# A nanobody against a PTS EIIA domain, side chain by side chain

A histidine sits at the heart of this site, on a loop flanked by a tyrosine, an arginine and the leucine-rich face of a helix. It belongs to the target, a PTS EIIA type-2 domain-containing protein from Lacticaseibacillus. The binder was a 112-residue nanobody, numbered here sequentially along its chain. All structures and binding effects below are model predictions, and experiments might show otherwise.

Target sequence: MLATYTNLNAISTNQDYSTASTALHAAGTLLERGGFSNPAYTDAILDNYQHNGAYFVIAPGIALPHARPIGVLKSGISILTLKTPLDFGNTANGPADLIVALAATGNNDHLALLSQLVTTLSDRWRYQQLVAAESAAALYQLLE

Starting nanobody: EVQLVESGGGLVQAGGSLRLSCVASGIDDSLEWMAWYRQPPGNERDWVATIFLGFTNAADSVKGRFTVSRDNAKNTLYLQMNSLEPEDTATYYCWDPINAIWGQGTLVTVSS

The two are predicted to dock like this:
Amino acid sequence: MLATYTNLNAISTNQDYSTASTALHAAGTLLERGGFSNPAYTDAILDNYQHNGAYFVIAPGIALPHARPIGVLKSGISILTLKTPLDFGNTANGPADLIVALAATGNNDHLALLSQLVTTLSDRWRYQQLVAAESAAALYQLLE
Amino acid sequence: EVQLVESGGGLVQAGGSLRLSCVASGIDDSLEWMAWYRQPPGNERDWVATIFLGFTNAADSVKGRFTVSRDNAKNTLYLQMNSLEPEDTATYYCWDPINAIWGQGTLVTVSS
Repeated sequence: MLATYTNLNAISTNQDYSTASTALHAAGTLLERGGFSNPAYTDAILDNYQHNGAYFVIAPGIALPHARPIGVLKSGISILTLKTPLDFGNTANGPADLIVALAATGNNDHLALLSQLVTTLSDRWRYQQLVAAESAAALYQLLE
Repeated sequence: EVQLVESGGGLVQAGGSLRLSCVASGIDDSLEWMAWYRQPPGNERDWVATIFLGFTNAADSVKGRFTVSRDNAKNTLYLQMNSLEPEDTATYYCWDPINAIWGQGTLVTVSS
């Protein structure tokens, strides 16, 4: 269950950001608040975006920012939902309003976490429930 | 010890097709999230297409012409390129975002 990879401190709902970089910074900061990373990882996420672009917008509405595990303390995710979908520059999938930042310490943890993400995010109804959640607590209950 | 090796590049006339391969070694199951990039001569590396857990997408410039796929039994990622144009001339790279590993690249030249 994805709930085992996150906590209430790493979830923020119904936020608004003017730029992709500020939203990515917020998603990285949520990983820090959740205990998954330190600020070096947030910087790494931003650097990865600047150098490699928006490949991490994997489907309409959904972005999975991540970076090399510099500053990753334990495997987990932050979850950030936006009031207004934000353009990261992936014209194929368009803007995203569900931003799930990924921190992983090793390949086995990567695989387990990615498997749980597929189960949750492949269902467009589940995506809609997540972006509609009114609070971190409501969103967390959807991951149980 | 993770390696990505691209192949299948070459010279092709405009309107033609090529299939690029990217063979992964040292990765037990890591073709779940893979991407193709290309670097035209004298330019920066541009995103081409991504596969993530069976979902695929491609840049607008190649959408409908290029298709990414994989064969997990062979640890191989493919890029099928159809209706090639001279503007598609570039060195094509596969990239593993999880392990932060780039391949060596394979050159595609499209002649008019």

In the starting model, the binder's W33 lay against that histidine, target H66, and against target Y55, F56 and I58. From CDR3, W95 and P97 also met target Y55, while I98 reached target H110 and A100 target R68. CDR2 laid F52, L53 and F55 along the target helix running through L114, V118 and S122. In the framework, Y37 hydrogen-bonded to the backbone of target N52, and D60 to target T91.

In each round, a script made changes to the template, meaning the best design so far.

## Round 1: L53D and I98T

Judged against the template, the L53D, I98T variant's predicted hold was neither firmer nor looser. D53 still rested on target V118, and T98 kept the contact with target H110 while adding a hydrogen bond to it. Elsewhere, the binder's W47 gained target Y55, but W95 lost both that residue and target N52. Gains and losses may have cancelled, and the template stayed.

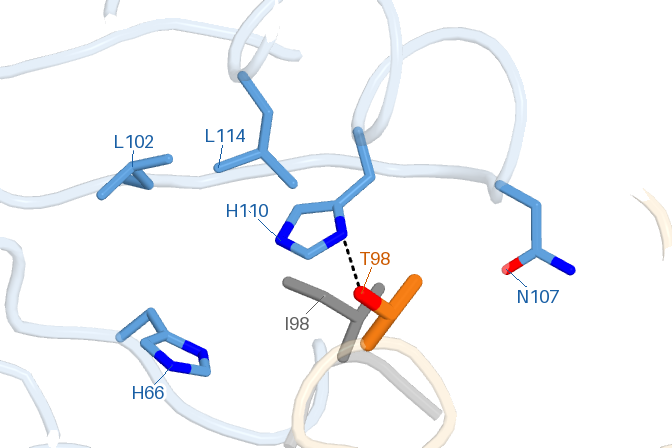
I98T, with the old side chain gray, the new one orange, and target residues including H66, H110 and L114 blue. In every panel, a dashed line is a polar contact in that particular model; the discussion ignores those that don't recur across predictions.

## Round 2: F52V, N99Q and A100D

With F52V, N99Q and A100D, predicted affinity increased. D100 turned a simple contact with target R68 into a salt bridge, while Q99 only grazed the target. The smaller V52 kept target L114 but gave up target I58 and L64. Nearby, the binder's E32, L53 and F55 gained contacts along the helix, although N57 and D60 lost interactions with target N93 and T91. The charge pair is an attractive explanation, but closer seating on the helix could also have contributed. This variant became the template.

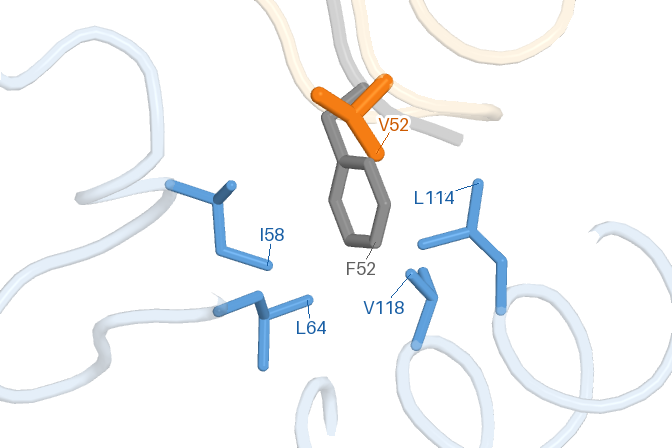
F52V beside target I58, L64, L114 and V118.

## Round 3: V52D, L53N and P97M

The V52D, L53N, P97M variant was predicted to bind far worse, and could not be placed reliably on the target. In the template, V52 and L53 covered target L114, S115 and V118, and P97 met target Y55. Two polar groups on that largely greasy helix face would probably be costly to bury, though losing the rigid proline may also have mattered. I98 and the rest of the template were carried on unchanged.

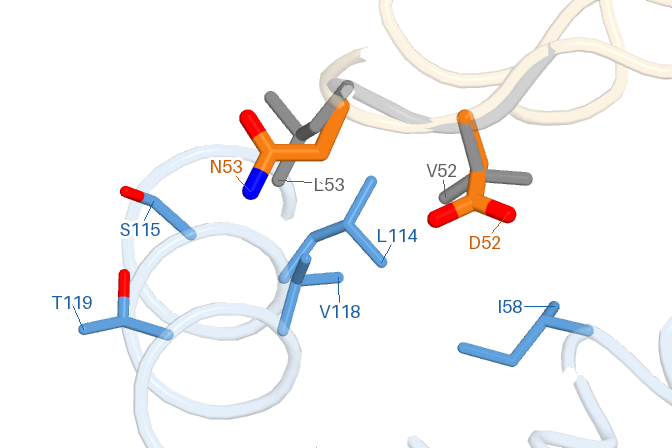
L53N and V52D, laid onto the template's pose, near target I58, L114, S115 and V118.

## Round 4: N57M

N57M alone gave a looser binder than the template in the prediction. The asparagine had only brushed target V57, I58 and N93, whereas methionine settled against target I58. An added hydrophobic contact was evidently not enough; perhaps a small polar group better suits a spot bordered by loop backbone and an asparagine. N57 stayed.

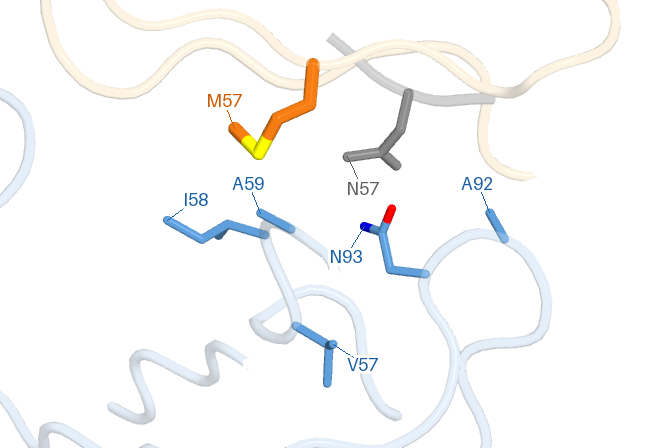
N57M near target V57, I58 and N93.

## Round 5: V52P, F55Y and Q99R

The V52P, F55Y, Q99R variant was expected to bind far less avidly, and its placement was uncertain. Proline, replacing the valine that met target L114, could have distorted CDR2. Tyrosine added a hydroxyl to the ring that had lain on target V118 and S122, and arginine brought positive charge near target R68. Any of these might have been responsible, and none was kept.

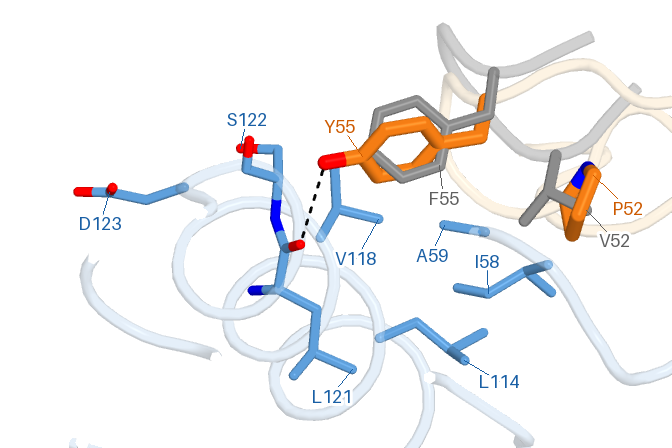
F55Y and V52P with target I58, L114, V118 and S122.

## Round 6: D28F and W95T

With D28F and W95T, the computed hold was far looser, and no dependable binding geometry emerged. D28 had hardly reached target N107, but W95 had spread its indole across target N52 and Y55. Threonine cannot cover that area, making W95T the likelier cause, though it was not tested alone. The template stood.

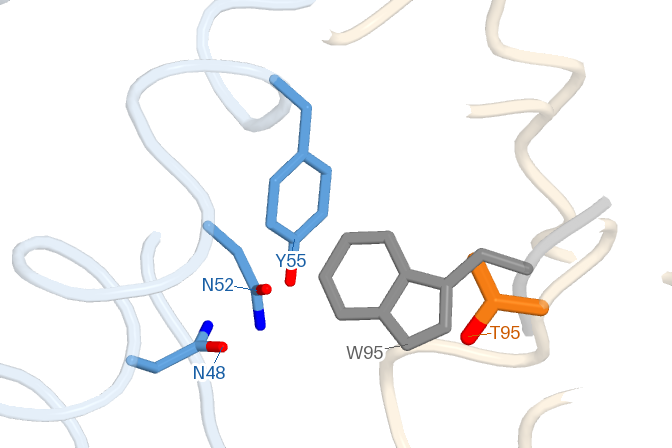
W95T beside target N48, N52 and Y55.

## Round 7: F55I and I98L

Predicted affinity rose with F55I and I98L. L98 retained the isoleucine's contacts with target H66 and H110 and added a backbone hydrogen bond to H110. Leucine branches farther from the backbone, which may have let the loop settle closer. I55 made no consistent contact where phenylalanine had met target V118 and S122, so that ring appeared dispensable. Both changes entered the template.

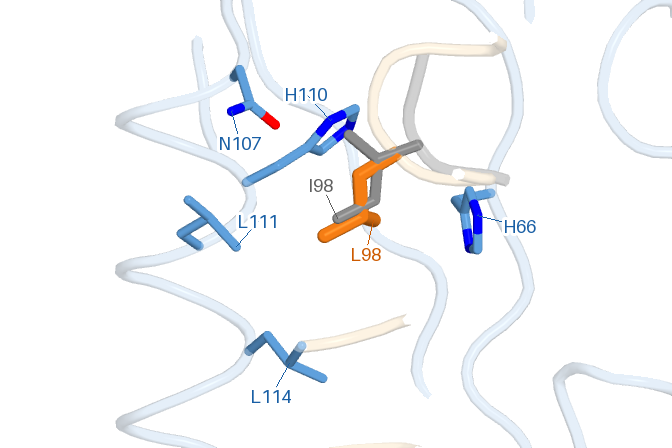
I98L among target H66, H110 and L114.

## Round 8: S30A and D100E

The S30A, D100E variant bound worse in the model. A30 lost the serine's faint contact with target L111, while E100 preserved both the packing and the salt bridge with target R68. The contacts explain little here, although a longer acid has more flexibility to lose on binding. Neither change was kept.

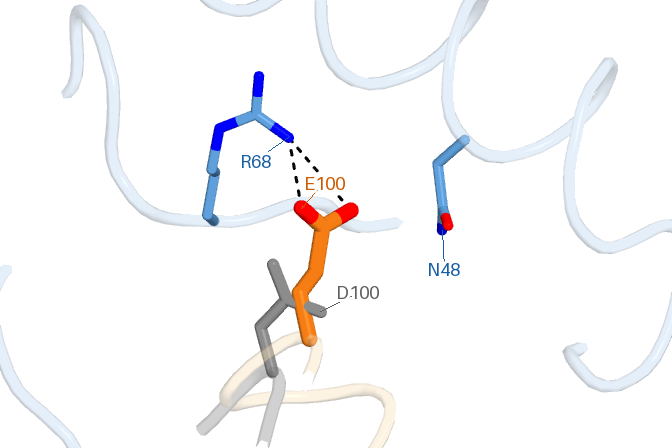
D100E with target R68 and N48.

## Round 9: V52M, L53W and Q99Y

V52M, L53W and Q99Y produced a far looser predicted binder. M52 traded target L114 for target I58, L64 and V118, W53 spanned target L114, S115 and V118, and Y99 hydrogen-bonded to target N107. Meanwhile, the binder's E32 lost target L111, and L98 shifted from target H66 toward target L114. The added bulk may have pushed the neighboring loops out of register. The template was retained.

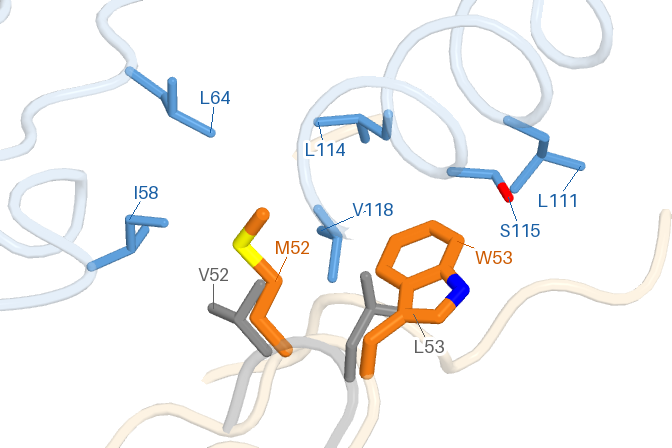
L53W and V52M against target I58, L64, L114, S115 and V118.

## Round 10: A58Y

The A58Y variant was expected to bind far more avidly than the template. Yet tyrosine, like alanine before it, only skimmed target A92. The gain belongs to this single change, but direct contacts do not explain it. The ring might support CDR2 or the adjacent framework in a favorable conformation. Y58 was carried forward.

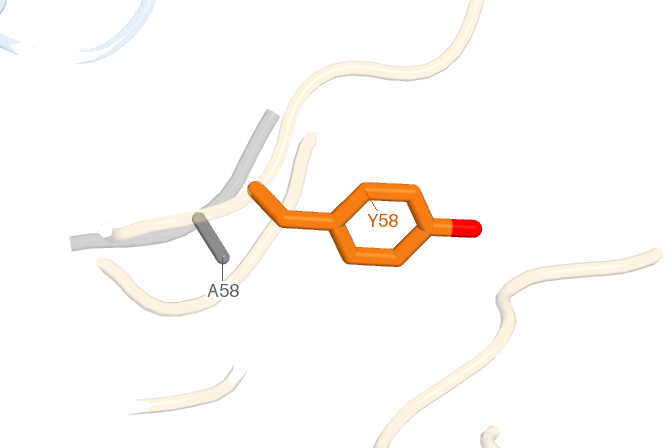
A58Y, with no target residue close enough to be drawn.

## Round 11: D28G

D28G left the modelled hold about as firm as before. Glycine made a backbone hydrogen bond to target N107, which the aspartate had scarcely touched, while the binder's D100 lost its packing against target R68. The side chain at 28 seemed to contribute little, and the template kept D28.

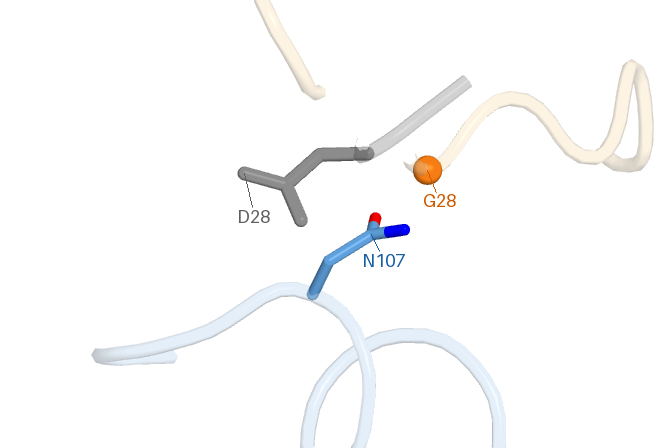
D28G near target N107.

## Round 12: S30I and N57T

With S30I and N57T, predicted affinity decreased. In the current template, S30 rested on target L111, and N57 hydrogen-bonded to target N93 and the backbone of target I58. I30 made no lasting contact, and the shorter T57 formed neither bond. Those losses offer a plausible explanation, without separating the two changes. Both were dropped.

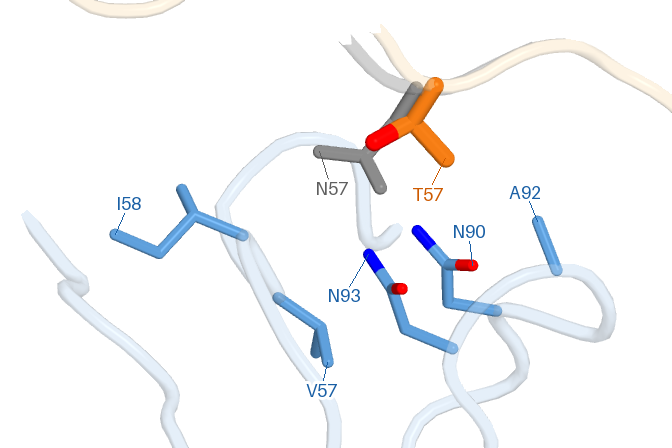
N57T near target I58, N90, A92 and N93.

## Round 13: E32R, P97R and L98I

The E32R, P97R, L98I variant was predicted to bind far worse, with no trustworthy docked arrangement. E32 had lain on target L111, P97 on target Y55, and L98 on target H66 and H110. Two arginines probably fitted poorly among these uncharged contacts, with target R68 nearby. Isoleucine at 98 had docked in earlier templates, so it was the weaker suspect. Nothing was carried forward.

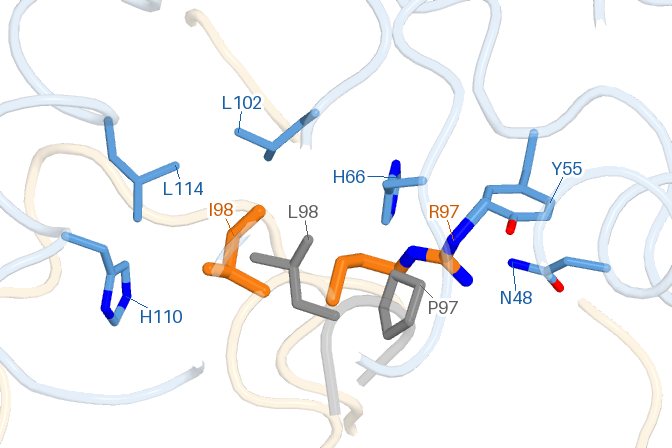
L98I and P97R with target Y55, H66 and H110.

## Round 14: E32L, L98V and D100E

E32L, L98V and D100E together made a much looser binder in the model. L32 kept target L111, and the binder's V52 gained target I58. E100 held its salt bridge to target R68 and added a hydrogen bond to that residue's backbone. The shorter V98, however, reached target H110 but no longer H66. That lost reach may have hurt, as may the glutamate, now present in a second weaker variant. The template stayed.

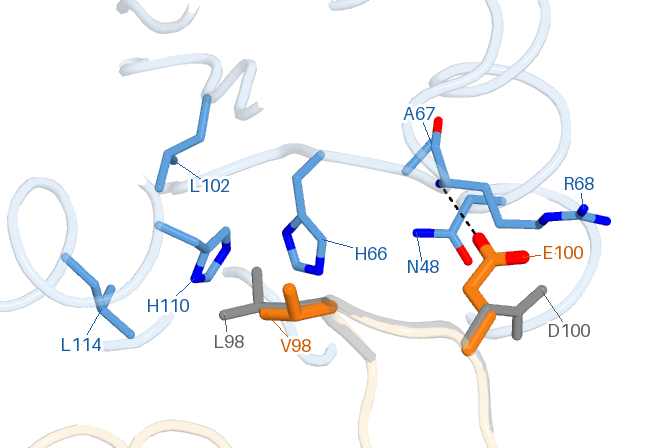
L98V and D100E beside target H66, R68 and H110.

## Round 15: D29S, V52L and L98K

The D29S, V52L, L98K variant was expected to bind much less avidly. S29 gave up only a marginal contact with target N107. L52 extended from target L114 to target I58 and V118, while the binder's W33 lost target I58. K98 merely brushed the two target histidines that leucine had covered, suggesting that a charged, flexible chain filled this space poorly. The set was discarded.

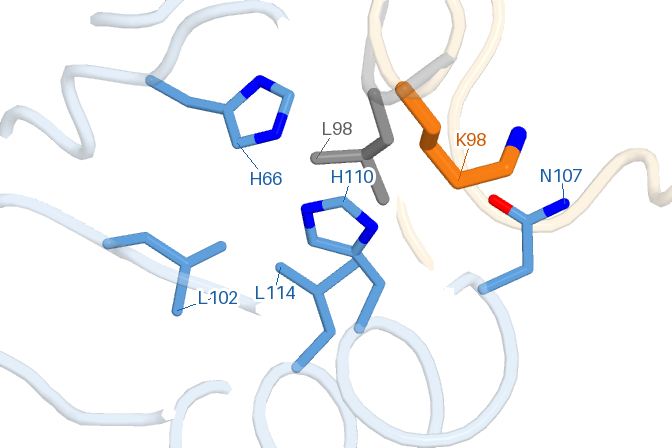
L98K near target H66, N107 and H110.

## Round 16: S30I and E32L

With S30I and E32L, the predicted hold was essentially unchanged. I30 again lost target L111, but L32 spread across target H110, L111 and L114, while the binder's V52 lost L114. The coverage seemed largely redistributed. The result also suggests that E32L was not the main problem in round 14. The template remained.

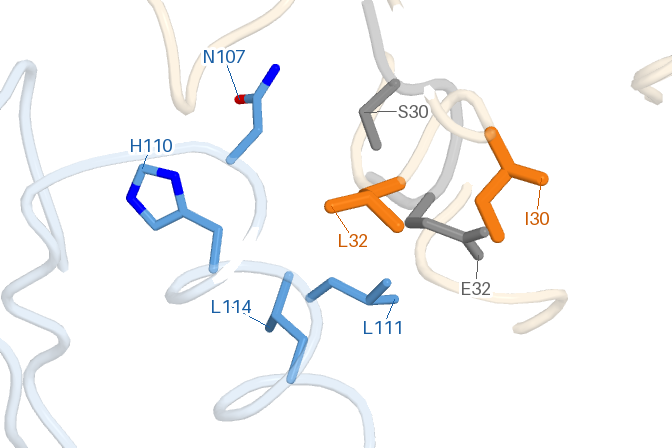
E32L and S30I with target H110, L111 and L114.

## Round 17: V52L, N57T and P97A

Computed affinity was maintained with V52L, N57T and P97A. L52 again covered target I58, L114 and V118, and A97 still met target Y55. T57 lacked the asparagine's hydrogen bonds, and the binder's W33 and L98 lost target I58 and H66, respectively. Better filling at 52 may have offset those losses. The template did not change.

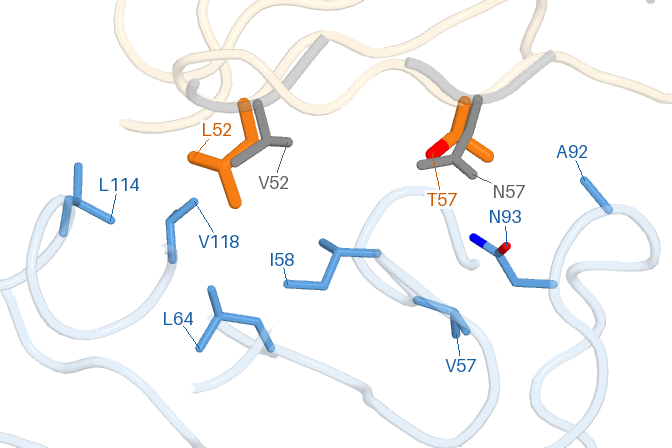
V52L and N57T near target I58, N93, L114 and V118.

## Round 18: V52L and G54I

The V52L, G54I variant was predicted to bind better. L52 exchanged target L114 for target I58 and V118, and I54 just reached V118 where glycine had made no consistent contact. The binder's W47 gained target Y55 and P97 gained target H66, while W33 lost target I58 and L98 lost target H110. Leucine may have bridged loop and helix more effectively with N57 and L98 both present, though I54 could share the credit. Both changes were kept.

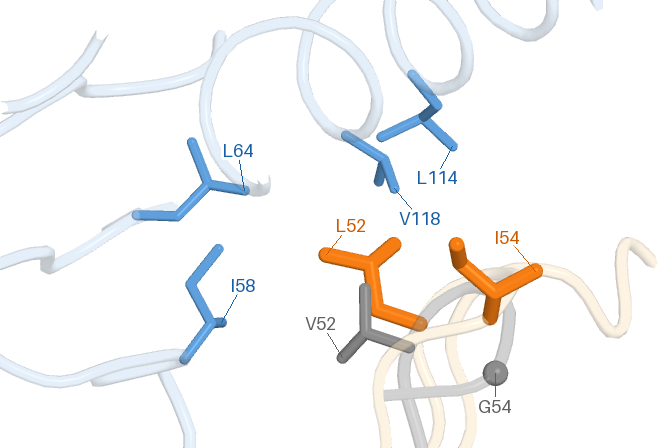
V52L and G54I beside target I58, L64, L114 and V118.

## The resulting design

The round 18 variant was the best overall, with a confidently modelled interface and far better predicted binding than the start. It carried F52L, G54I, F55I, A58Y, I98L, N99Q and A100D.

Final nanobody: EVQLVESGGGLVQAGGSLRLSCVASGIDDSLEWMAWYRQPPGNERDWVATILLIITNYADSVKGRFTVSRDNAKNTLYLQMNSLEPEDTATYYCWDPLQDIWGQGTLVTVSS

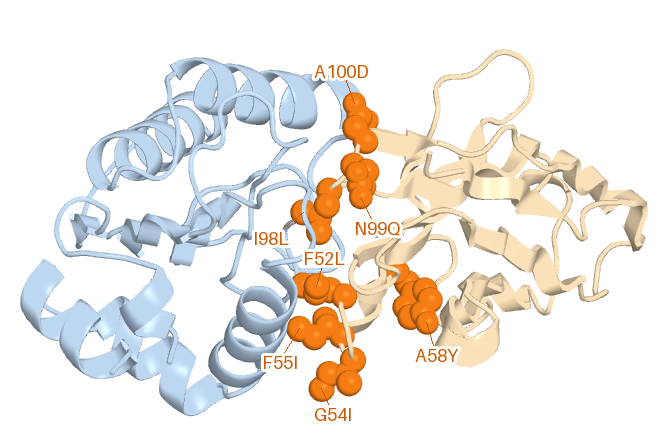
The whole final complex, with the target pale blue, the binder pale orange, and side chains that differ from the start as orange spheres.

## What this target wants

The predictions favor an aromatic core around target Y55 and H66, supplied by the binder's W33, W47 and W95, with a compact residue such as proline at 97. Along target I58 and the L114 to V118 helix face, they favor medium aliphatic side chains, with leucines at binder positions 52 and 53 and isoleucine at 55. Leucine was also the preferred residue at 98, beside the target histidines.

At the polar edges, the models favor a short acid at 100 facing target R68, and asparagine at 57 for target N93 and the I58 backbone. The framework's Y37 and D60 supplied further hydrogen bonds. Tyrosine at 58 gave the clearest single gain despite almost no target contact.

The predictions disfavor methionine at 57. More tentatively, because these changes came in groups, they argue against aspartate or proline at 52, bulky residues at 52 and 53 together, shrinking W95, lengthening D100, and positive charge at 97 to 99. Extra contacts alone were a poor guide, since several variants gained them and were still predicted to bind worse.